The target was an E2/UBC family protein from Alphaproteobacteria.

Target sequence: MTIGSISLPSGWSRAATSIRFLVPTGYPFAAPECFWADNDLMLEGGRMPCNAGNNNIIPETAEPGLWFSWHVQAWNPNRDTLSSWMNTIADRLRRLQ

Starting nanobody, numbered sequentially along the chain: QVQLVETGGGLVQAGGSLRLSCAASGSTSSLFTMGWFRQAPGKEREFVATILRRSGSTYYADSVKGRFTISRDNGKNMVYLQMHSLKPEDTAIYYCAADEMFRLATADDYAYWGQGTQVTVSS

Backbone model:
Amino acid sequence: MTIGSISLPSGWSRAATSIRFLVPTGYPFAAPECFWADNDLMLEGGRMPCNAGNNNIIPETAEPGLWFSWHVQAWNPNRDTLSSWMNTIADRLRRLQ
Amino acid sequence: QVQLVETGGGLVQAGGSLRLSCAASGSTSSLFTMGWFRQAPGKEREFVATILRRSGSTYYADSVKGRFTISRDNGKNMVYLQMHSLKPEDTAIYYCAADEMFRLATADDYAYWGQGTQVTVSS
Repeated sequence: MTIGSISLPSGWSRAATSIRFLVPTGYPFAAPECFWADNDLMLEGGRMPCNAGNNNIIPETAEPGLWFSWHVQAWNPNRDTLSSWMNTIADRLRRLQ
Repeated sequence: QVQLVETGGGLVQAGGSLRLSCAASGSTSSLFTMGWFRQAPGKEREFVATILRRSGSTYYADSVKGRFTISRDNGKNMVYLQMHSLKPEDTAIYYCAADEMFRLATADDYAYWGQGTQVTVSS
């Protein structure tokens, strides 16, 4: 389980969120495919983001999180890293969807 | 709306092998997680294994690691549990489970369940 932090644009209920994700067995040939943000994160007006669900228990913890289904369209195991994955998570969260 | 149907259960001697299959039908494109649970008489439903459909990433209960392998065939909407080195304590009804979100060992989190298939391991 890897932990990070991302600043959020206007349109979210917070200015930043913690990020957690699993490194898949077989990384870097297997790509990450989901991540968790803070459980109470939501879009403005209390809307749930797309392809997401809250109250999802974060692995290896008893903590709930806001789970997102997200993946890199063309993952390249010779180039993509966990740092590039974090940039992809940031791209997802810049979308107010 | 997803239906799950298990097959492959039966009677086997200790040390033997079985392969369970779970066929998913209905609105299966939304499924993220599939897995296996089991329940012996008088016991609570116990986590066995889970697989993430897109990546194929797998997770196992400690009691089955090294003996059981979960796999999937997304083209056929199938999930399998290959069981080796079976022990009498593996005797249980085995249930296929599925959900639209990431899930692991907590049975109550899974939205969809099959009817179960009996596995009996004789000593």

All structures here were modeled, and every effect on binding is a prediction drawn from them rather than a measurement.

The first variant made the swaps S57->N/T58->N in the binder's CDR2, where S57 grazed target P24 and E33 and T58 had no lasting contact. The pair improved predicted affinity and became the reference, the design to beat. N57 hydrogen-bonded to target E33, although binder S55 lost its backbone bond to that residue. Since N58 made no steady contact, the longer reach of N57 was the likelier cause.

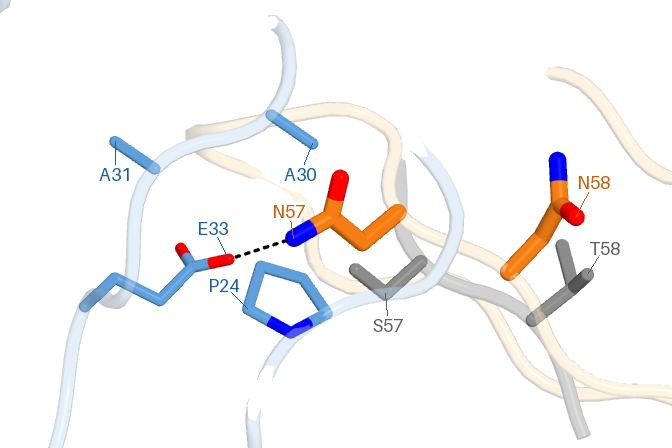
S57->N/T58->N near target P24, A31 and E33, with old side chains gray, new ones orange and target residues blue. Only one of the repeated predictions is pictured each time, with dashes for its possible hydrogen bonds; the text counts only contacts that most of the models share.

F32->Y/L52->P altered a CDR1 ring lying against target E33, C34 and W67, and a CDR2 leucine resting on E33. These swaps undermined the modeled interaction. Y32 kept only W67, P52 lost touch with the target, and binder S55 and N57 lost hydrogen bonds to E33. The added hydroxyl may have fitted poorly, or proline may have distorted the start of the loop.

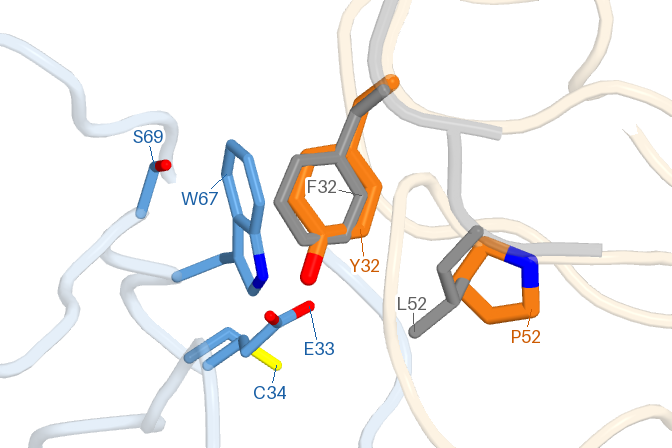
F32->Y/L52->P beside target E33, C34 and W67.

In CDR3, M101->V/R103->P replaced a methionine packed against target G53 and W67 and an arginine that brushed target N56. Introducing them sharply lowered expected affinity, leaving no reliable pose. Valine has less reach and proline restricts the backbone, so either could have unsettled the intervening binder residue, F102, which lay against target L22, C34, W36, P59 and W67.

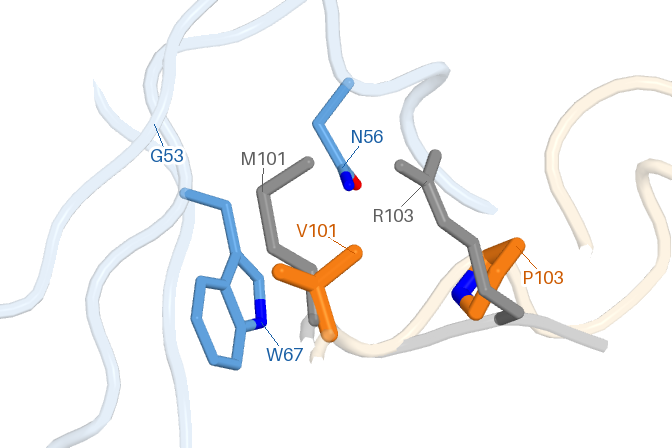
M101->V/R103->P with target G53, N56 and W67.

S55->A/N57->R changed two binder side chains that hydrogen-bonded to target E33. Predicted affinity weakened. A55 packed on E33 and bonded to it through the backbone, while R57 only skimmed target L22, V23, T25 and E60. Arginine can pair with glutamate, but no such pairing formed, so the loss of the short polar groups probably went uncompensated.

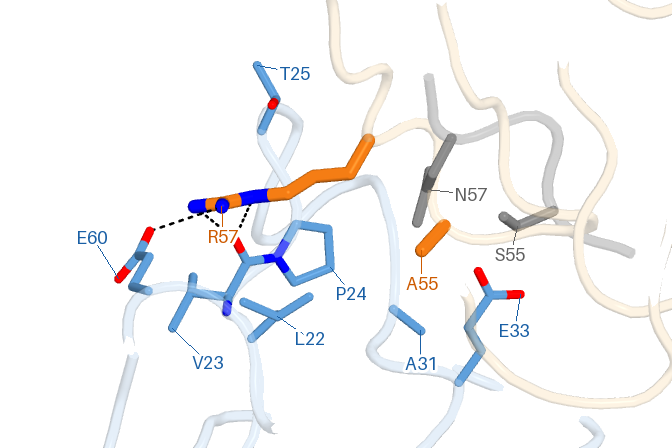
S55->A/N57->R amid target L22, T25, E33 and E60.

S55->I/F102->M removed the serine's hydrogen bond to target E33 along with the CDR3 ring, whose backbone also bonded to target N56. The computed interaction suffered, and the binder shifted. I55 met target L22, P24 and E33 and made a backbone bond with T25, while binder R54 left target H71 for a salt bridge with E33. M102 kept W36, P59, W67 and N56 but lost L22 and C34, suggesting that a flexible chain covered this hydrophobic patch less fully than a ring.

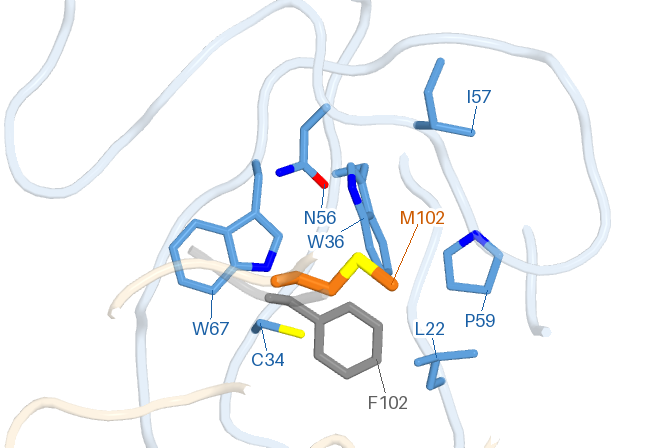
F102->M among target L22, C34, W36, P59 and W67.

Next came R54->I/R103->N. Binder R54 both packed against and hydrogen-bonded to target H71, whereas R103 lay at the fringe by target N56. The swaps greatly lowered predicted affinity, and no trustworthy complex emerged. Isoleucine's short, branched side chain may have served H71 poorly, though the change at 103 could also have mattered.

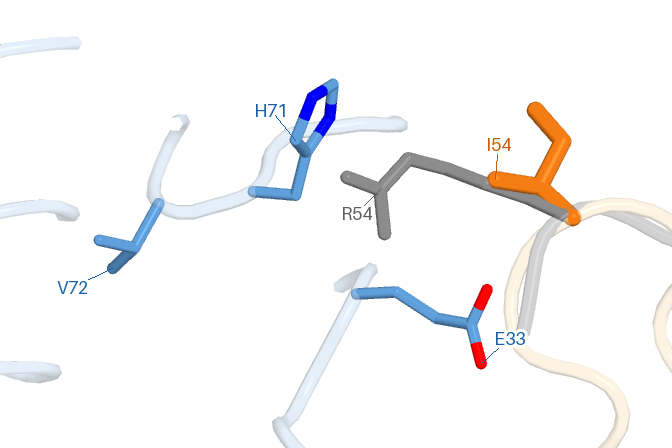
R54->I laid onto the reference's pose, near target E33, H71 and V72.

R54->F/F102->D changed the binder's partner for target H71 again, together with the ring on the patch around target W36 and W67. Expected affinity weakened greatly, with no dependable pose. Burying aspartate's charge among hydrophobic residues would be costly, so this result said little about phenylalanine at 54.

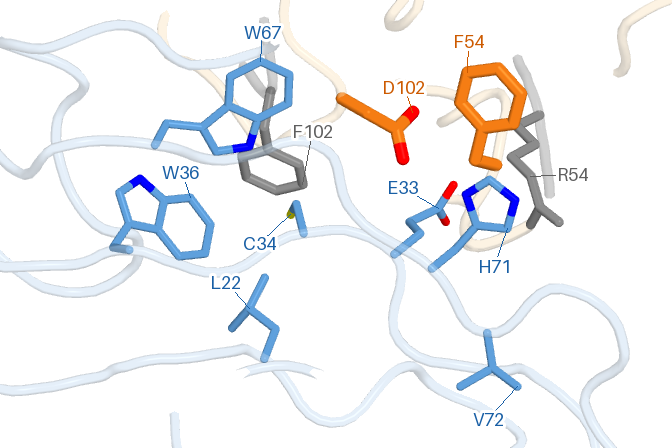
R54->F/F102->D laid onto the reference's pose, with target W36, W67 and H71.

N57->I/F102->L took away the amide bonded to target E33 and the ring covering target L22, W36, P59 and W67. With these swaps the modeled interaction was severely undermined, and the binder had no clear placement. Isoleucine's side chain cannot hydrogen-bond and leucine lacks a broad, flat face, so both contact areas may have suffered.

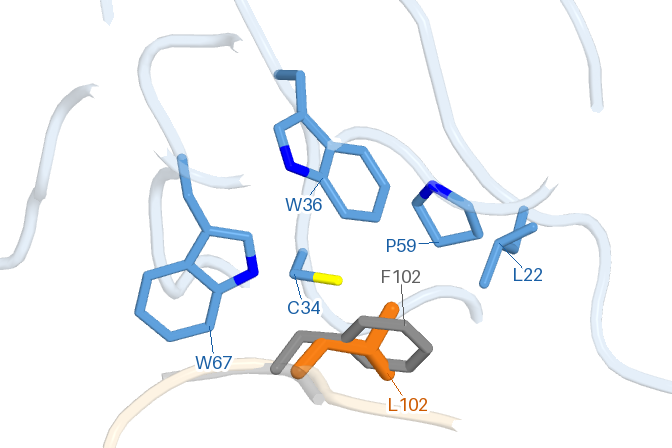
F102->L facing target L22, W36, P59 and W67.

S55->R/E100->R replaced the CDR2 serine bonded to target E33 and a CDR3 glutamate that grazed target W67. Introducing the arginines raised predicted affinity, and this variant became the reference. R55 only brushed target A30, and R100 only W67. Nearby, binder R54 gained packing and a backbone bond with E33 but lost its hydrogen bond to H71, and N57 settled against target P24. The arginines' own contacts did not explain the gain; a CDR2 adjustment or the added positive charge may have helped.

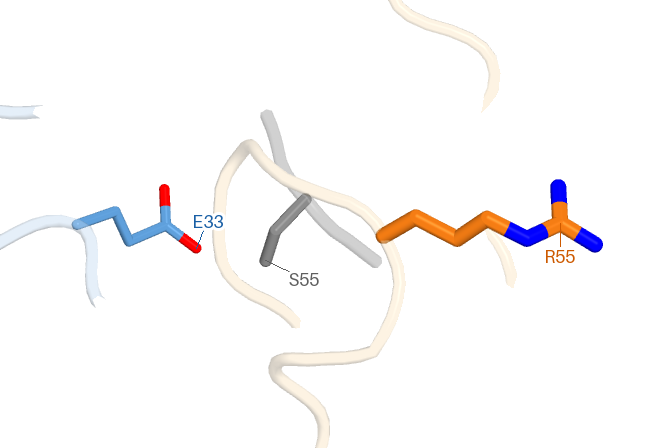
S55->R near target E33.

R53->G/F102->I changed a CDR2 residue whose backbone bonded to target E33, plus the ring against target L22, W36, P59 and W67. Predicted affinity fell steeply, and no convincing pose remained. Glycine could in principle keep the backbone bond but may have loosened the loop, while branched isoleucine may have fitted the ring's site badly.

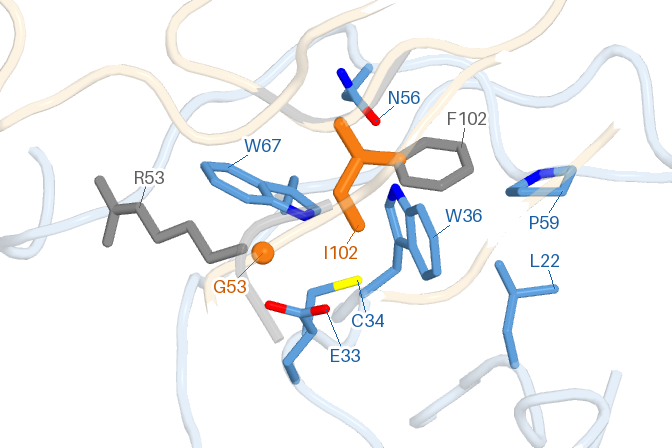
R53->G/F102->I laid onto the reference's pose, with target E33, W36 and W67.

L52->R/F102->W exchanged the leucine resting on target E33 and enlarged the ring on the hydrophobic patch. The computed interaction was undermined. W102 retained phenylalanine's contacts, but R52 scarcely reached E33. Binder N57 lost its packing on E33 and its bond to the backbone of target A31, and binder F32 lost target S69. That pattern pointed toward disruption from position 52, without clearing tryptophan.

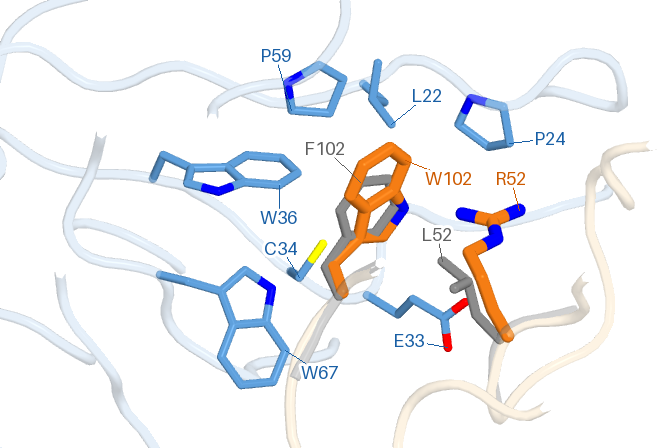
L52->R/F102->W with target E33, W36, P59 and W67.

R54->Y/A107->S replaced the arginine lying against target E33 and H71 and a CDR3 alanine with no regular target contact. The pair greatly raised expected affinity, giving a new reference. Y54 packed on H71 and kept the backbone bond to E33. Binder R55 gained packing on target A31, and binder G56 added a backbone bond to E33. Because S107 made no steady contact, the likelier explanation was that tyrosine's flat ring suited the histidine and helped seat CDR2.

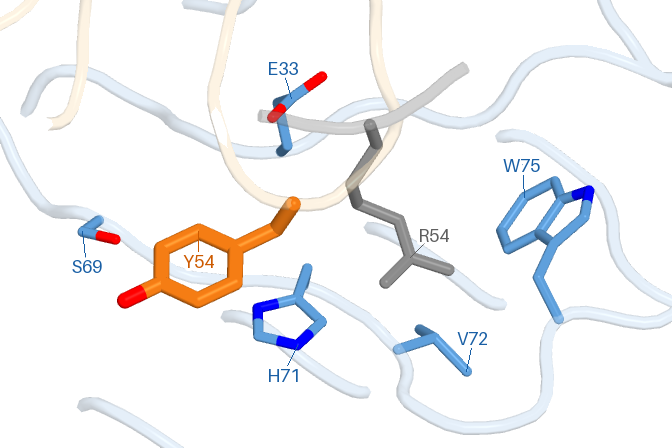
R54->Y near target E33, H71, V72 and W75.

R55->K/G56->H altered adjacent binder residues whose backbones bonded to target E33; R55 by now also lay against A31, E33 and H71. Predicted affinity weakened drastically, with no reliable pose. Lysine kept the charge but not arginine's flat tip, and histidine may have disfavored a turn that glycine allowed.

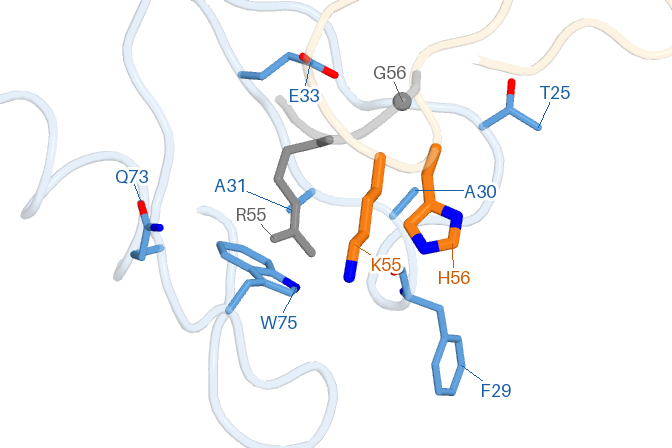
R55->K/G56->H laid onto the reference's pose, by target A30, A31 and E33.

In R53->Y/N57->M, the outgoing arginine bonded to target E33 through its backbone. The asparagine packed on target P24 and E33 and hydrogen-bonded to both E33 and the backbone of A31. The swaps badly undermined the modeled interaction, leaving the pose unresolved. Methionine could not reproduce the amide's bonds, a plausible cause, although tyrosine may also have disturbed the loop.

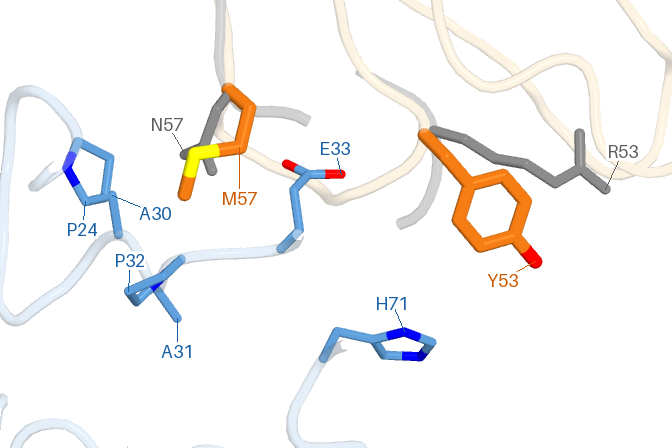
R53->Y/N57->M laid onto the reference's pose, with target P24, A31 and E33.

R55->F/M101->W put aromatic rings in place of the arginine against target A31, E33 and H71 and the methionine against target G53 and W67. Introducing them sharply lowered computed affinity, and no credible complex formed. Both original side chains were flexible, and rigid rings may not have fitted the same spaces.

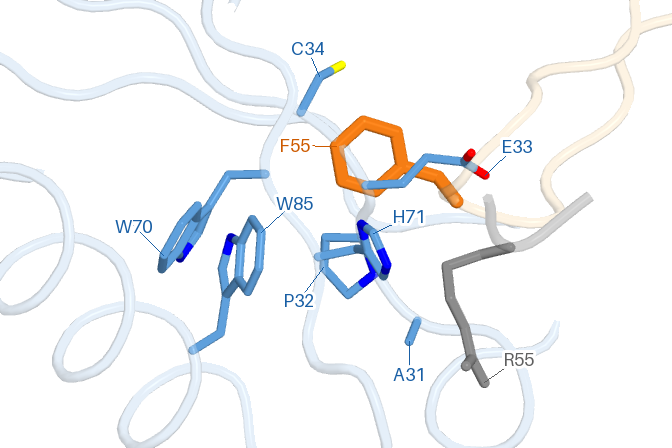
R55->F laid onto the reference's pose, near target A31, E33 and H71.

F32->I/R53->I replaced the CDR1 ring spanning target E33, C34, W67 and S69 and the arginine whose backbone bonded to E33. Expected affinity was far weaker, and the binder's position became uncertain. Isoleucine probably could not span the ring's surface, and branching at 53 may have strained CDR2.

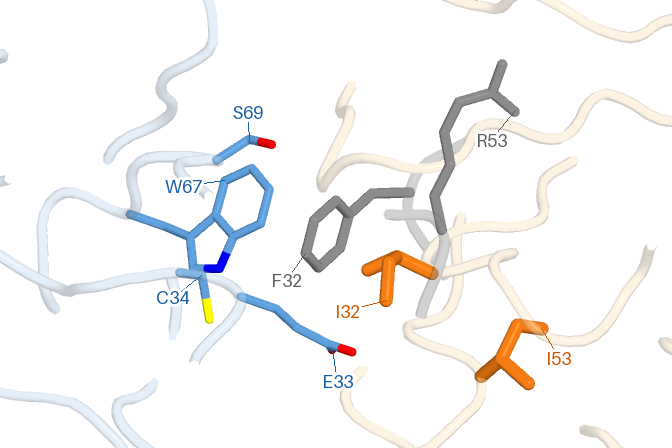
F32->I/R53->I with target E33, C34, W67 and S69.

Y54->L/R100->E removed the ring on target H71 and reversed the charge of a residue that skimmed target A52, G53 and W67. The predicted interaction was strongly undermined, though a pose persisted. L54 kept the backbone bond to E33 and packed on target E33, W70 and H71, while E100 just grazed W67. The contacts alone did not explain so large a drop; the missing ring, the restored negative charge or both could have been responsible.

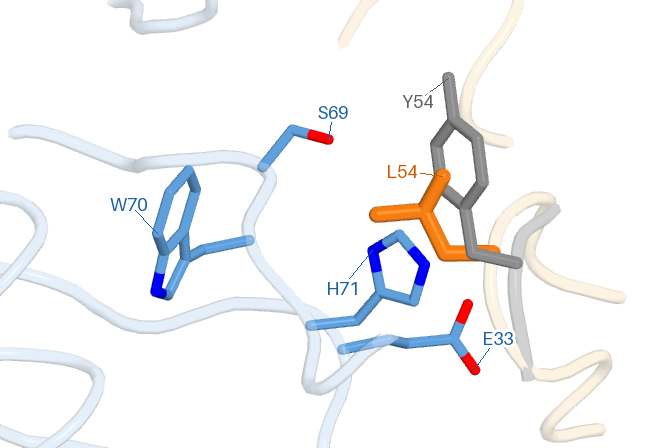
Y54->L among target E33, S69, W70 and H71.

The best design overall carried R54->Y/S55->R/S57->N/T58->N/E100->R/A107->S. It had a confidently modeled interface and was predicted to bind far better than the starting nanobody.

Final sequence: QVQLVETGGGLVQAGGSLRLSCAASGSTSSLFTMGWFRQAPGKEREFVATILRYRGNNYYADSVKGRFTISRDNGKNMVYLQMHSLKPEDTAIYYCAADRMFRLATSDDYAYWGQGTQVTVSS

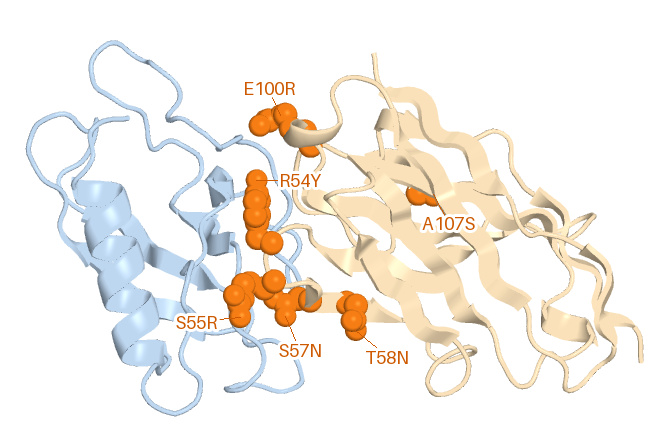
The final complex, with the target pale blue, the binder pale orange and side chains differing from the start as orange spheres.

For this target, the predictions favored a CDR2 that wrapped target E33 in backbone hydrogen bonds from binder positions 53 through 57. That arrangement went with leucine at 52, arginine at 53 and 55, glycine at 56, tyrosine at 54 against target H71, and asparagine at 57 bonding to target E33 and A31. The hydrophobic surface around target W67 was best served by phenylalanine at binder 32, flexible methionine at 101, and phenylalanine at 102 reaching target L22, W36 and P59. Arginine appeared preferable to glutamate at binder 100, despite little direct contact.

The predictions disfavored variants with proline at binder 52 or 103, aliphatic or acidic replacements for the key rings, loss of the amide at 57, or added bulk at 56 or 101. Because the swaps always came in pairs, each single-position preference remained an inference.